Student: The target is an integrase DNA-binding domain-containing protein from Pseudomonadota: MALPRQKLTFERIRKFALSEGKTQAFLWDADVTSLACRATRGTKAFVFQSVYAGKTLRMTIGNINDWRIDDARAEARRLQTLIDTGIDPRIAKAEKNC
The starting nanobody is: QVQLQESGGGLVQAGGSLRLSCAASGNISSLDPMGWYRQAPGKERELVAGILNEHYTGYADSVKGRFTISRDNAKNTVYLQMNSLKPEDTAVYYCAVIRFSRYGSRPPYRYWGQGTQVTVSS

The predicted pose of the binder on its target:
């Protein structure tokens, strides 16, 4: 039996820690299922993960210190709408960052 | 809130061409992707082509090189130019737009048109 996902909150992200011996870990959002907080050594970032053209796609949204949770959710939803219309979001993200 | 009206469908011989148009009314922006889908009898509705802008488009493998999607934001209209049509392209073609919110708490919503019939005879 899998535990239900929970909404990302500032407090849950703050408490989320990388386990000893691991290089990364993910805390998945219940509100936007394609959104997670990724913990690595000394860094936490929002990441987007979905499937495009039958393959898993993962994109970094940005550092948790630079992004509000609501803004990260909005960005994850935007990337998903591109996928849902057949557009590769990696190209659209590169253009927006330019 | 958003209404979509397709036009340009019809009967055409294999190898022919058609241009579909979809006029959108309501509150949409250039950041809301639009697309064309189709549904043949007895099949699931499938994506044909999508567009955000002239630089960011996507196509189903079955239509690449034959179909071109374009968008005129001033008219809130999306087009599908269909060349080298095959009997397999016979379907009802639907226009769609996905509106997203800049607020992450509001999920996006997809709007559909009523569809326009395309029939390709051999």
């Amino acid at each position: 039996m899998a535990l239900p996902r929970q909404k990302l909150t500032f407090e849950r992200i703050r408490k989320f820690a990388l386990s000893e011996g691991k290089t990364q870990a993910f805390l998945w959002d219940a509100d936007v299922t394609s959104l997670a907080c990724r913990a690595t050594r000394g860094t936490k970032a929002f990441v987007f993960q979905s499937v495009y053209a039958g393959k898993t796609l993962r994109m970094t949204i940005g550092n948790i210190n630079d992004w509000r949770i609501d803004d990260a959710r909005a960005e994850a939803r935007r990337l998903q709408t591109l996928i849902d219309t057949g557009i590769d979001p990696r190209i659209a993200k590169a253009e927006k960052n330019c | 809130q958003v209404q979509l009206q397709e036009s340009g469908g019809g009967l055409v011989q294999a190898g022919g061409s058609l241009r579909l148009s979809c006029a959108a009314s309501g509150n949409i922006s250039s950041l809301d992707p639009m697309g064309w889908y189709r549904q043949a009898p007895g099949k699931e509705r499938e994506l044909v082509a999508g567009i955000l802008n002239e630089h960011y488009t996507g196509y189903a493998d079955s239509v690449k090189g034959r179909f071109t999607i374009s968008r005129d934001n001033a008219k809130n209209t999306v087009y599908l130019q269909m060349n080298s049509l095959k009997p397999e392209d016979t379907a009802v073609y639907y226009c769609a737009v996905i509106r997203f919110s800049r607020y992450g708490s509001r999920p996006p919503y997809r709007y559909w048109g009523q569809g326009t019939q395309v029939t390709v005879s051999s």

Tutor: Every structure and binding outcome here comes from computation rather than experiment.

Student: Numbering sequentially along each chain, what do the binder swaps P33V and G104A do?

Tutor: The mutant ranks about level with the start, which remains our reference. In CDR1, Pro33 packs against target Thr81, Leu82 and Thr85; valine keeps only Thr85. In CDR3, Ala104 gains contact with target Arg73 and Ala74 but loses glycine's backbone hydrogen bonding to Asp70. Gains and losses may cancel.

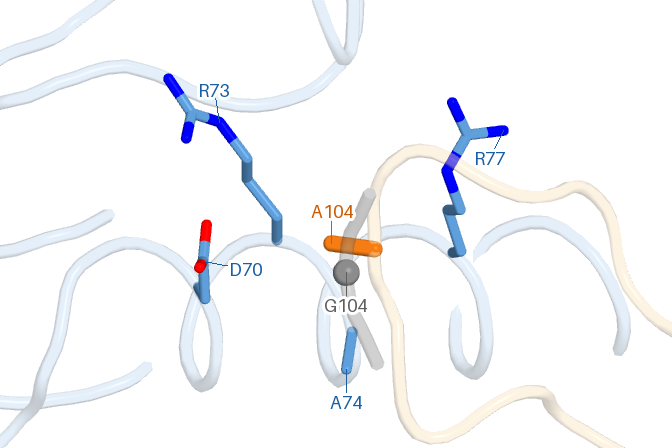
G104A, with old side chains gray, new ones orange, and target Asp70, Arg73, Ala74 and Arg77 blue. In every panel, a dashed line is a polar contact in that particular model; a bond that most other predictions lack is treated as absent in the text.

Student: What about L52D, Y103R and S105Q?

Tutor: They are predicted to impair binding severely. CDR2's Leu52 originally rests against target Leu82, and Ser105's backbone bonds to target Asp70. The mutant has no reliable pose, but a charge beside leucine is plausibly costly.

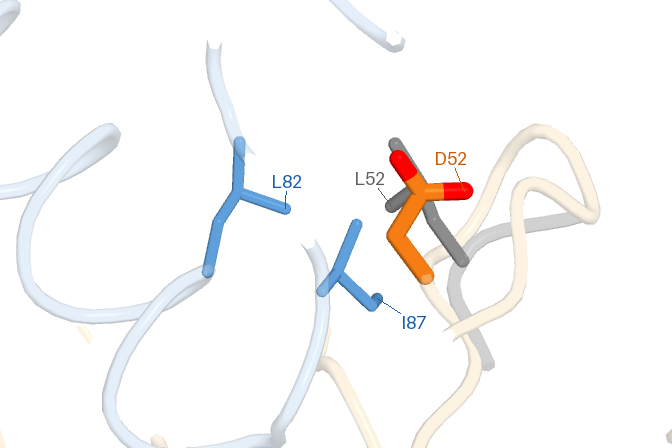
L52D beside target Leu82 and Ile87.

Student: And S101V with G104L?

Tutor: That pair ranks lower. Gly104's backbone bonds to target Asp70 and Arg77, while Ser101 grazes target Ala74. Leucine may crowd this close approach, though its placement is uncertain.

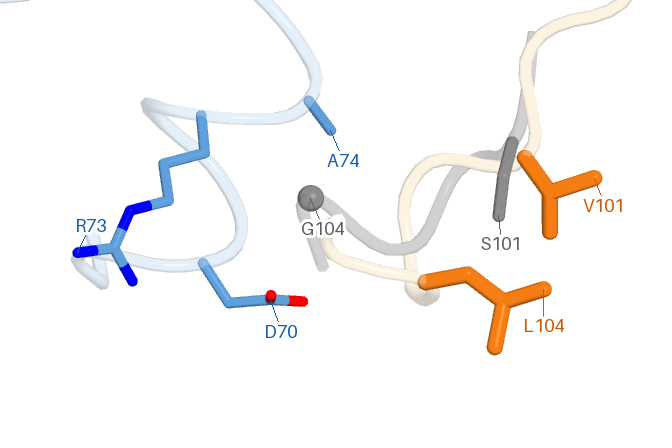
G104L and S101V laid onto the reference pose, near target Asp70, Arg73 and Ala74.

Student: Suppose G104L comes with Y56T and F100S?

Tutor: This also comes out behind in the prediction. It removes Tyr56's ring from target Ile91, Ala92 and Glu95, and Phe100's from target Arg78. No dependable pose shows what replaces them.

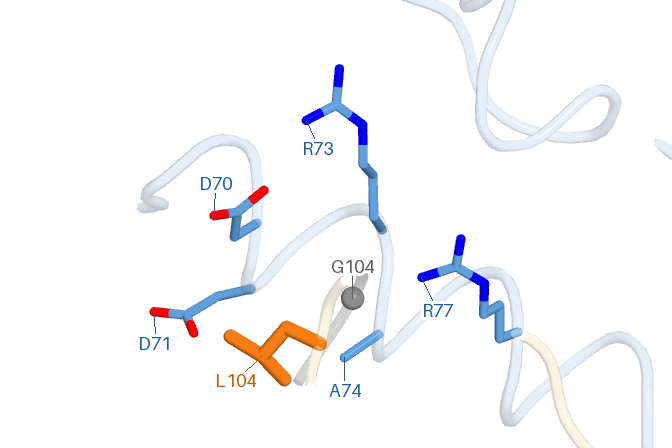
G104L among target Asp70, Arg73, Ala74 and Arg77.

Student: How do P33A, Y56I and P107G fare?

Tutor: They rank lower. Pro33 and Tyr56 both supply packing, whereas Pro107 only brushes target Arg77. Replacing prolines may loosen the loops, but the new contacts are unresolved.

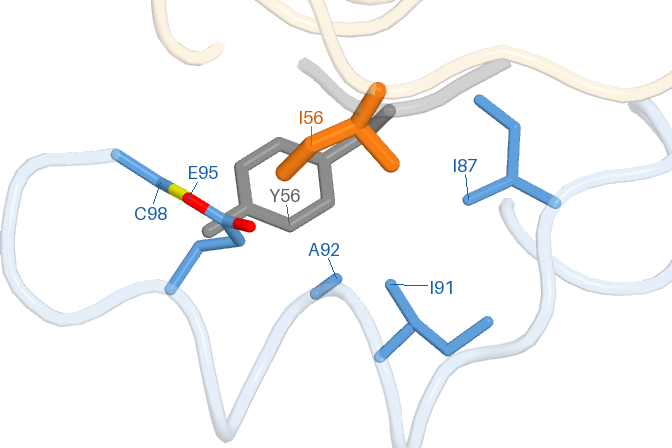
Y56I near target Ile91, Ala92 and Glu95.

Student: What of G50T, L52A and S105D?

Tutor: The mutant ranks far lower. Alanine shortens the side chain reaching target Leu82, and Asp105 could repel target Asp70. Without a trustworthy pose, both explanations are tentative.

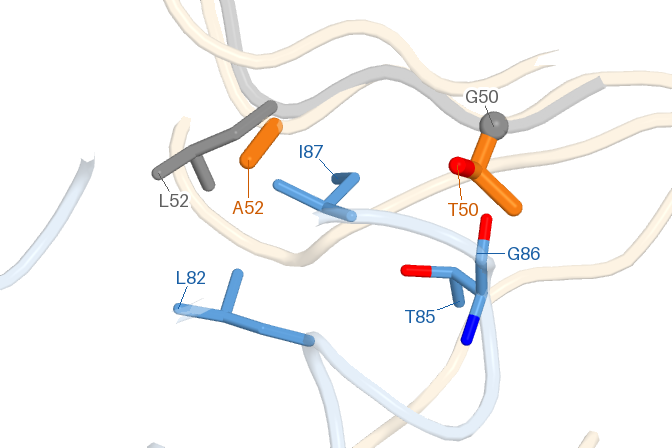
L52A and G50T laid onto the reference pose, by target Leu82, Thr85 and Ile87.

Student: And F100S, S101L and P108A?

Tutor: They come out far behind in the prediction. Phe100 and Pro108 cover the target helix at Arg77, Arg78 and Thr81. Smaller residues probably cover it less well, although the mutant cannot be placed confidently.

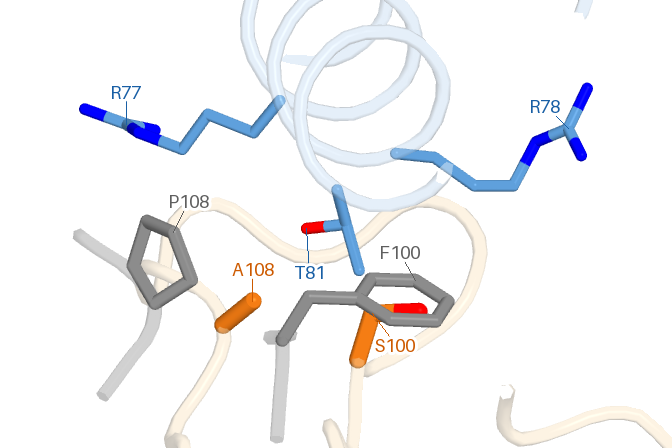
P108A and F100S facing target Arg77, Arg78 and Thr81.

Student: What happens with G50Q, G104T and P108Y?

Tutor: These are predicted to impair binding greatly. Each enlarges a residue lying near the target, including Gly50 beside target Thr85 and Ile87. Crowding is plausible, but no clear pose emerges.

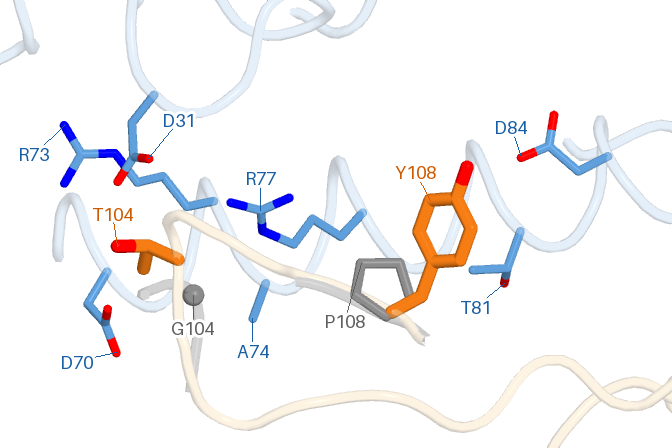
G104T and P108Y laid onto the reference pose, near target Asp70, Arg77 and Thr81.

Student: How about P33V with Y56R?

Tutor: This ranks higher and becomes the reference. Val33 again keeps only target Thr85. Arg56 gives up tyrosine's packing and its hydrogen bond to target Glu95, and sits near the target's similarly charged Arg78. These contacts don't explain the gain.

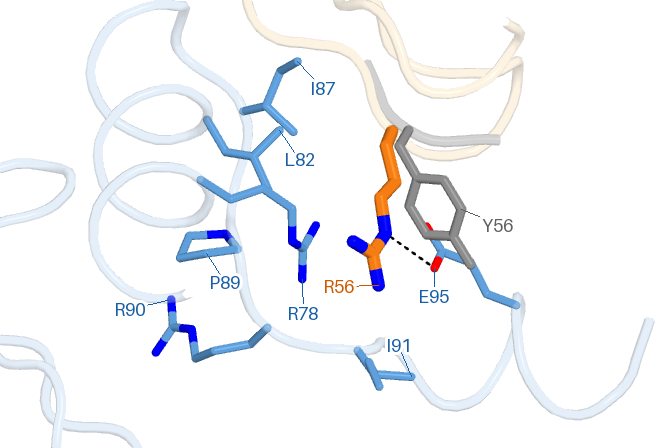
Y56R amid target Arg78, Ile91 and Glu95.

Student: From there, R56I and S105G?

Tutor: The pair comes out behind in the prediction. Ile56 recovers packing on target Ile91, Ala92 and Glu95, but binder residues 104 and 105 lose their backbone bonds to target Asp70, which may matter more.

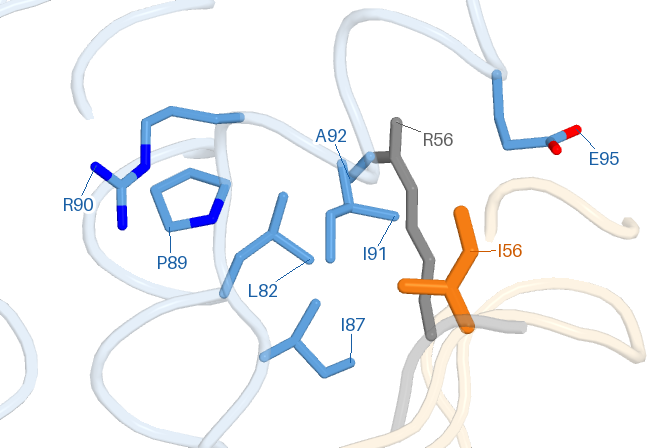
R56I beside target Ile91, Ala92 and Glu95.

Student: What about F100W, Y103F and S105G?

Tutor: They rank lower. Phe100 lies against target Arg78 and Thr81, whereas tryptophan keeps only Arg78, and Phe103 loses a faint contact with target Ala74. Gly105 retains the bond to target Asp70 this time, so lost packing may be responsible.

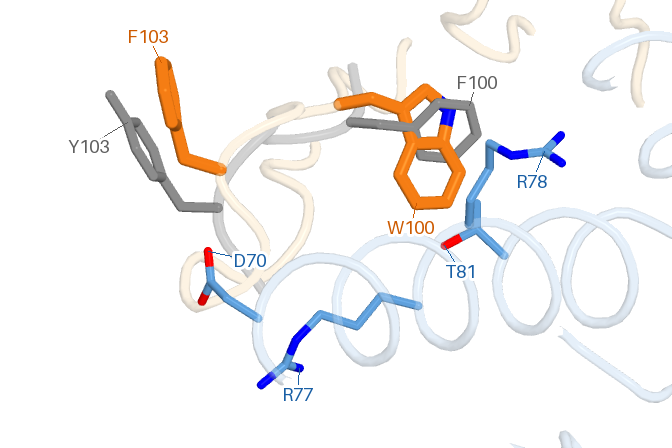
F100W and Y103F with target Asp70, Arg78 and Thr81.

Student: And G58D with P107I?

Tutor: That mutant ranks far lower. CDR2's Gly58 skims target Thr85, Gly86 and Ile87, where aspartate may lack room, and losing Pro107 could reshape CDR3. The pose is too uncertain to tell.

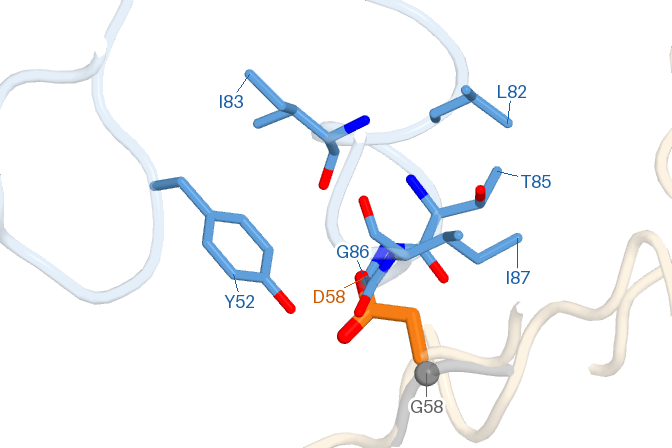
G58D laid onto the reference pose, by target Thr85, Gly86 and Ile87.

Student: What do R99Q and F100I do?

Tutor: They are predicted to improve binding, and both carry forward. Ile100 keeps phenylalanine's contacts with target Arg78 and Thr81, and binder Val33 now reaches Thr81 too. Residue 99 makes no lasting contact either way. Isoleucine may fit better, or less positive charge may suit this arginine-rich helix.

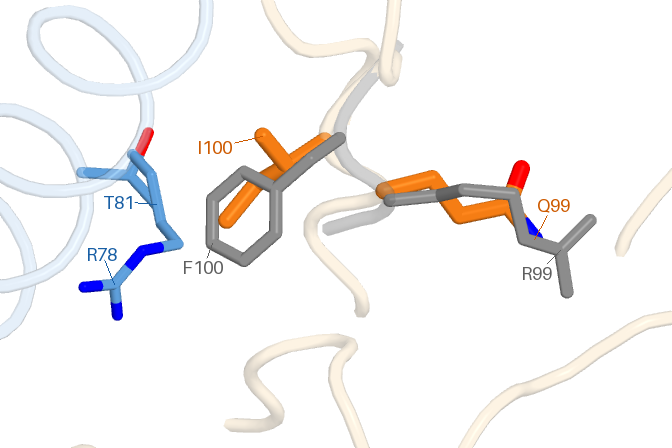
F100I and R99Q with target Arg78 and Thr81.

Student: How about L31D, G50S and N53D?

Tutor: This comes out ahead in the prediction and becomes the reference. Leu31 and Asn53 have no steady partners, but Asp31 forms a salt bridge with target Lys93, which Asp53 also approaches. Ser50 turns glycine's glancing contact into packing on target Thr85 and Ile87, and hydrogen-bonds to Thr85's backbone. Binder Leu52 and Arg56 gain packing too. Complementing the lysine's charge plausibly helps, though no swap is isolated.

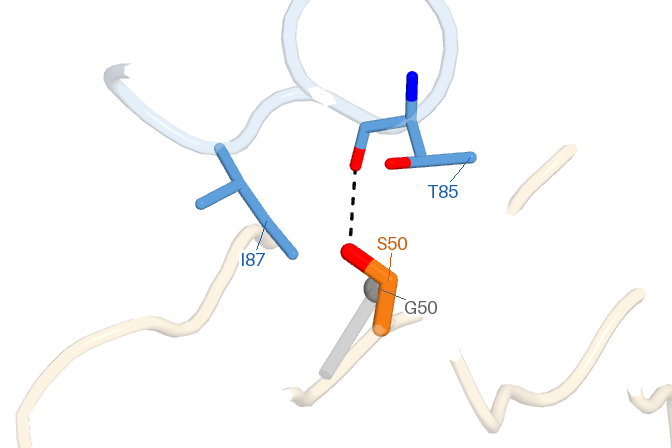
G50S beside target Thr85 and Ile87.

Student: Then Y103R with R106F?

Tutor: It ranks lower. Formerly light contacts become a salt bridge from Arg103 to target Asp71 and packing of Phe106 on target Arg77. However, Gly104 and Ser105 lose their backbone bonds to the target, suggesting that the new contacts cost more than they bring.

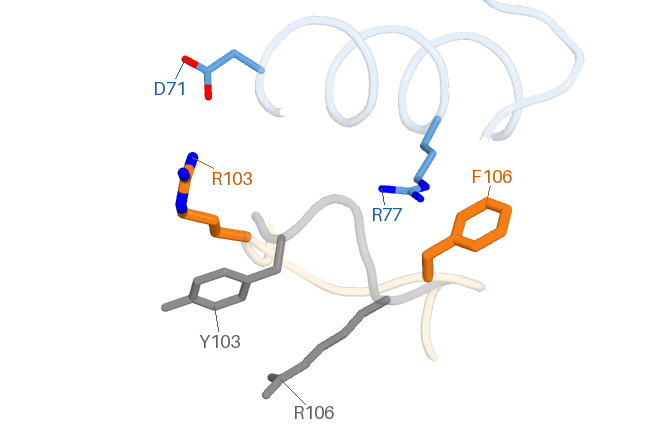
Y103R and R106F near target Asp71 and Arg77, with the old binder laid onto the new pose.

Student: And V33T with G104I?

Tutor: They are predicted to impair binding sharply. Thr33 meets target Thr85 as valine does, but Ile104 merely grazes target Ala74, and CDR3's backbone bonds to Asp70 and Arg77 vanish. That loss is the likelier cause, despite a new salt bridge from binder Arg102 to target Glu75.

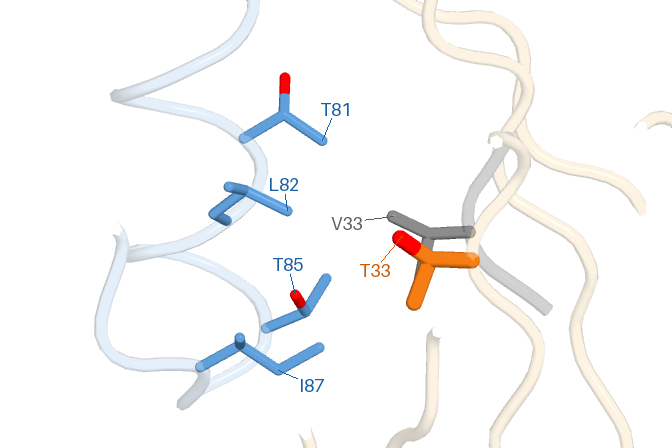
V33T among target Thr81, Leu82, Thr85 and Ile87.

Student: What follows from D31G and D53F?

Tutor: The mutant comes out far behind in the prediction. Neither new residue holds a contact, and target Lys93 loses both its salt bridge and its packing with binder Arg56, which pairs with target Glu95 instead. This suggests that at least one aspartate matters.

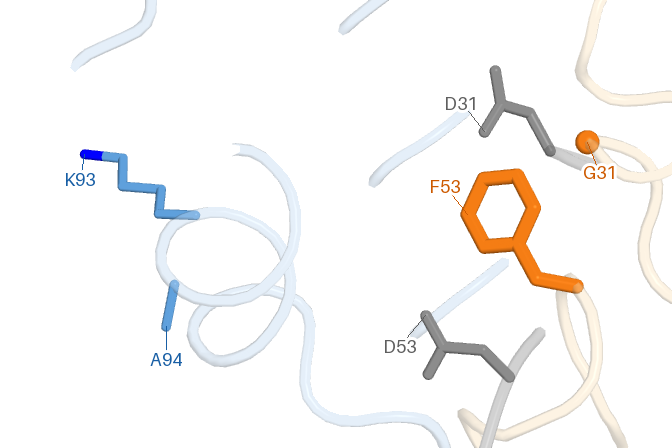
D53F and D31G with target Lys93 and Ala94.

Student: What about S50G and R106K?

Tutor: The ranking is essentially unchanged, so the reference stays. Lys106 brushes target Arg77 just as arginine does. Gly50 gives up serine's hydrogen bond and packing, which hints that these are dispensable.

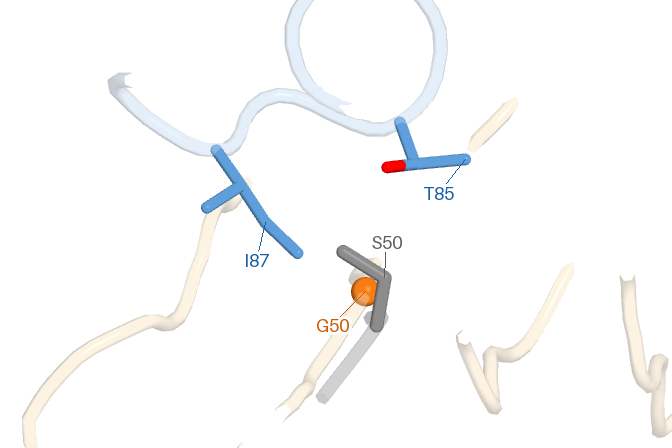
S50G next to target Thr85 and Ile87.

Student: Which design is best overall?

Tutor: The one carrying L31D, P33V, G50S, N53D, Y56R, R99Q and F100I ranks far higher than the start, with a confidently predicted interface: QVQLQESGGGLVQAGGSLRLSCAASGNISSDDVMGWYRQAPGKERELVASILDEHRTGYADSVKGRFTISRDNAKNTVYLQMNSLKPEDTAVYYCAVIQISRYGSRPPYRYWGQGTQVTVSS

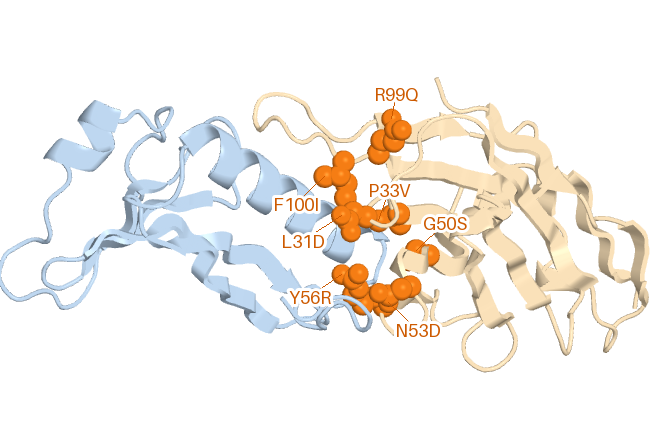
The final complex, target pale blue and binder pale orange, with side chains that differ from the start as orange spheres.

Student: So what does this target want from a binder?

Tutor: The predictions favor a CDR3 backbone at 104 and 105 that can bond to target Asp70 and Arg77, with glycine at 104, although alanine appears tolerable. They favor nonpolar side chains, Val33, framework Leu47, Leu52 and Ile100, over the target surface from Arg78 to Ile87, and acidic residues at 31 and 53 facing target Lys93. Binder position 50 accepts serine or glycine, and Arg56 lies against target Ile91 and Lys93.

Avoid larger residues at 104, and new contacts that sacrifice the backbone bonds. Mutants with aspartate or alanine at 52, or serine or tryptophan at 100, also rank lower, though each carries other swaps that may share the blame.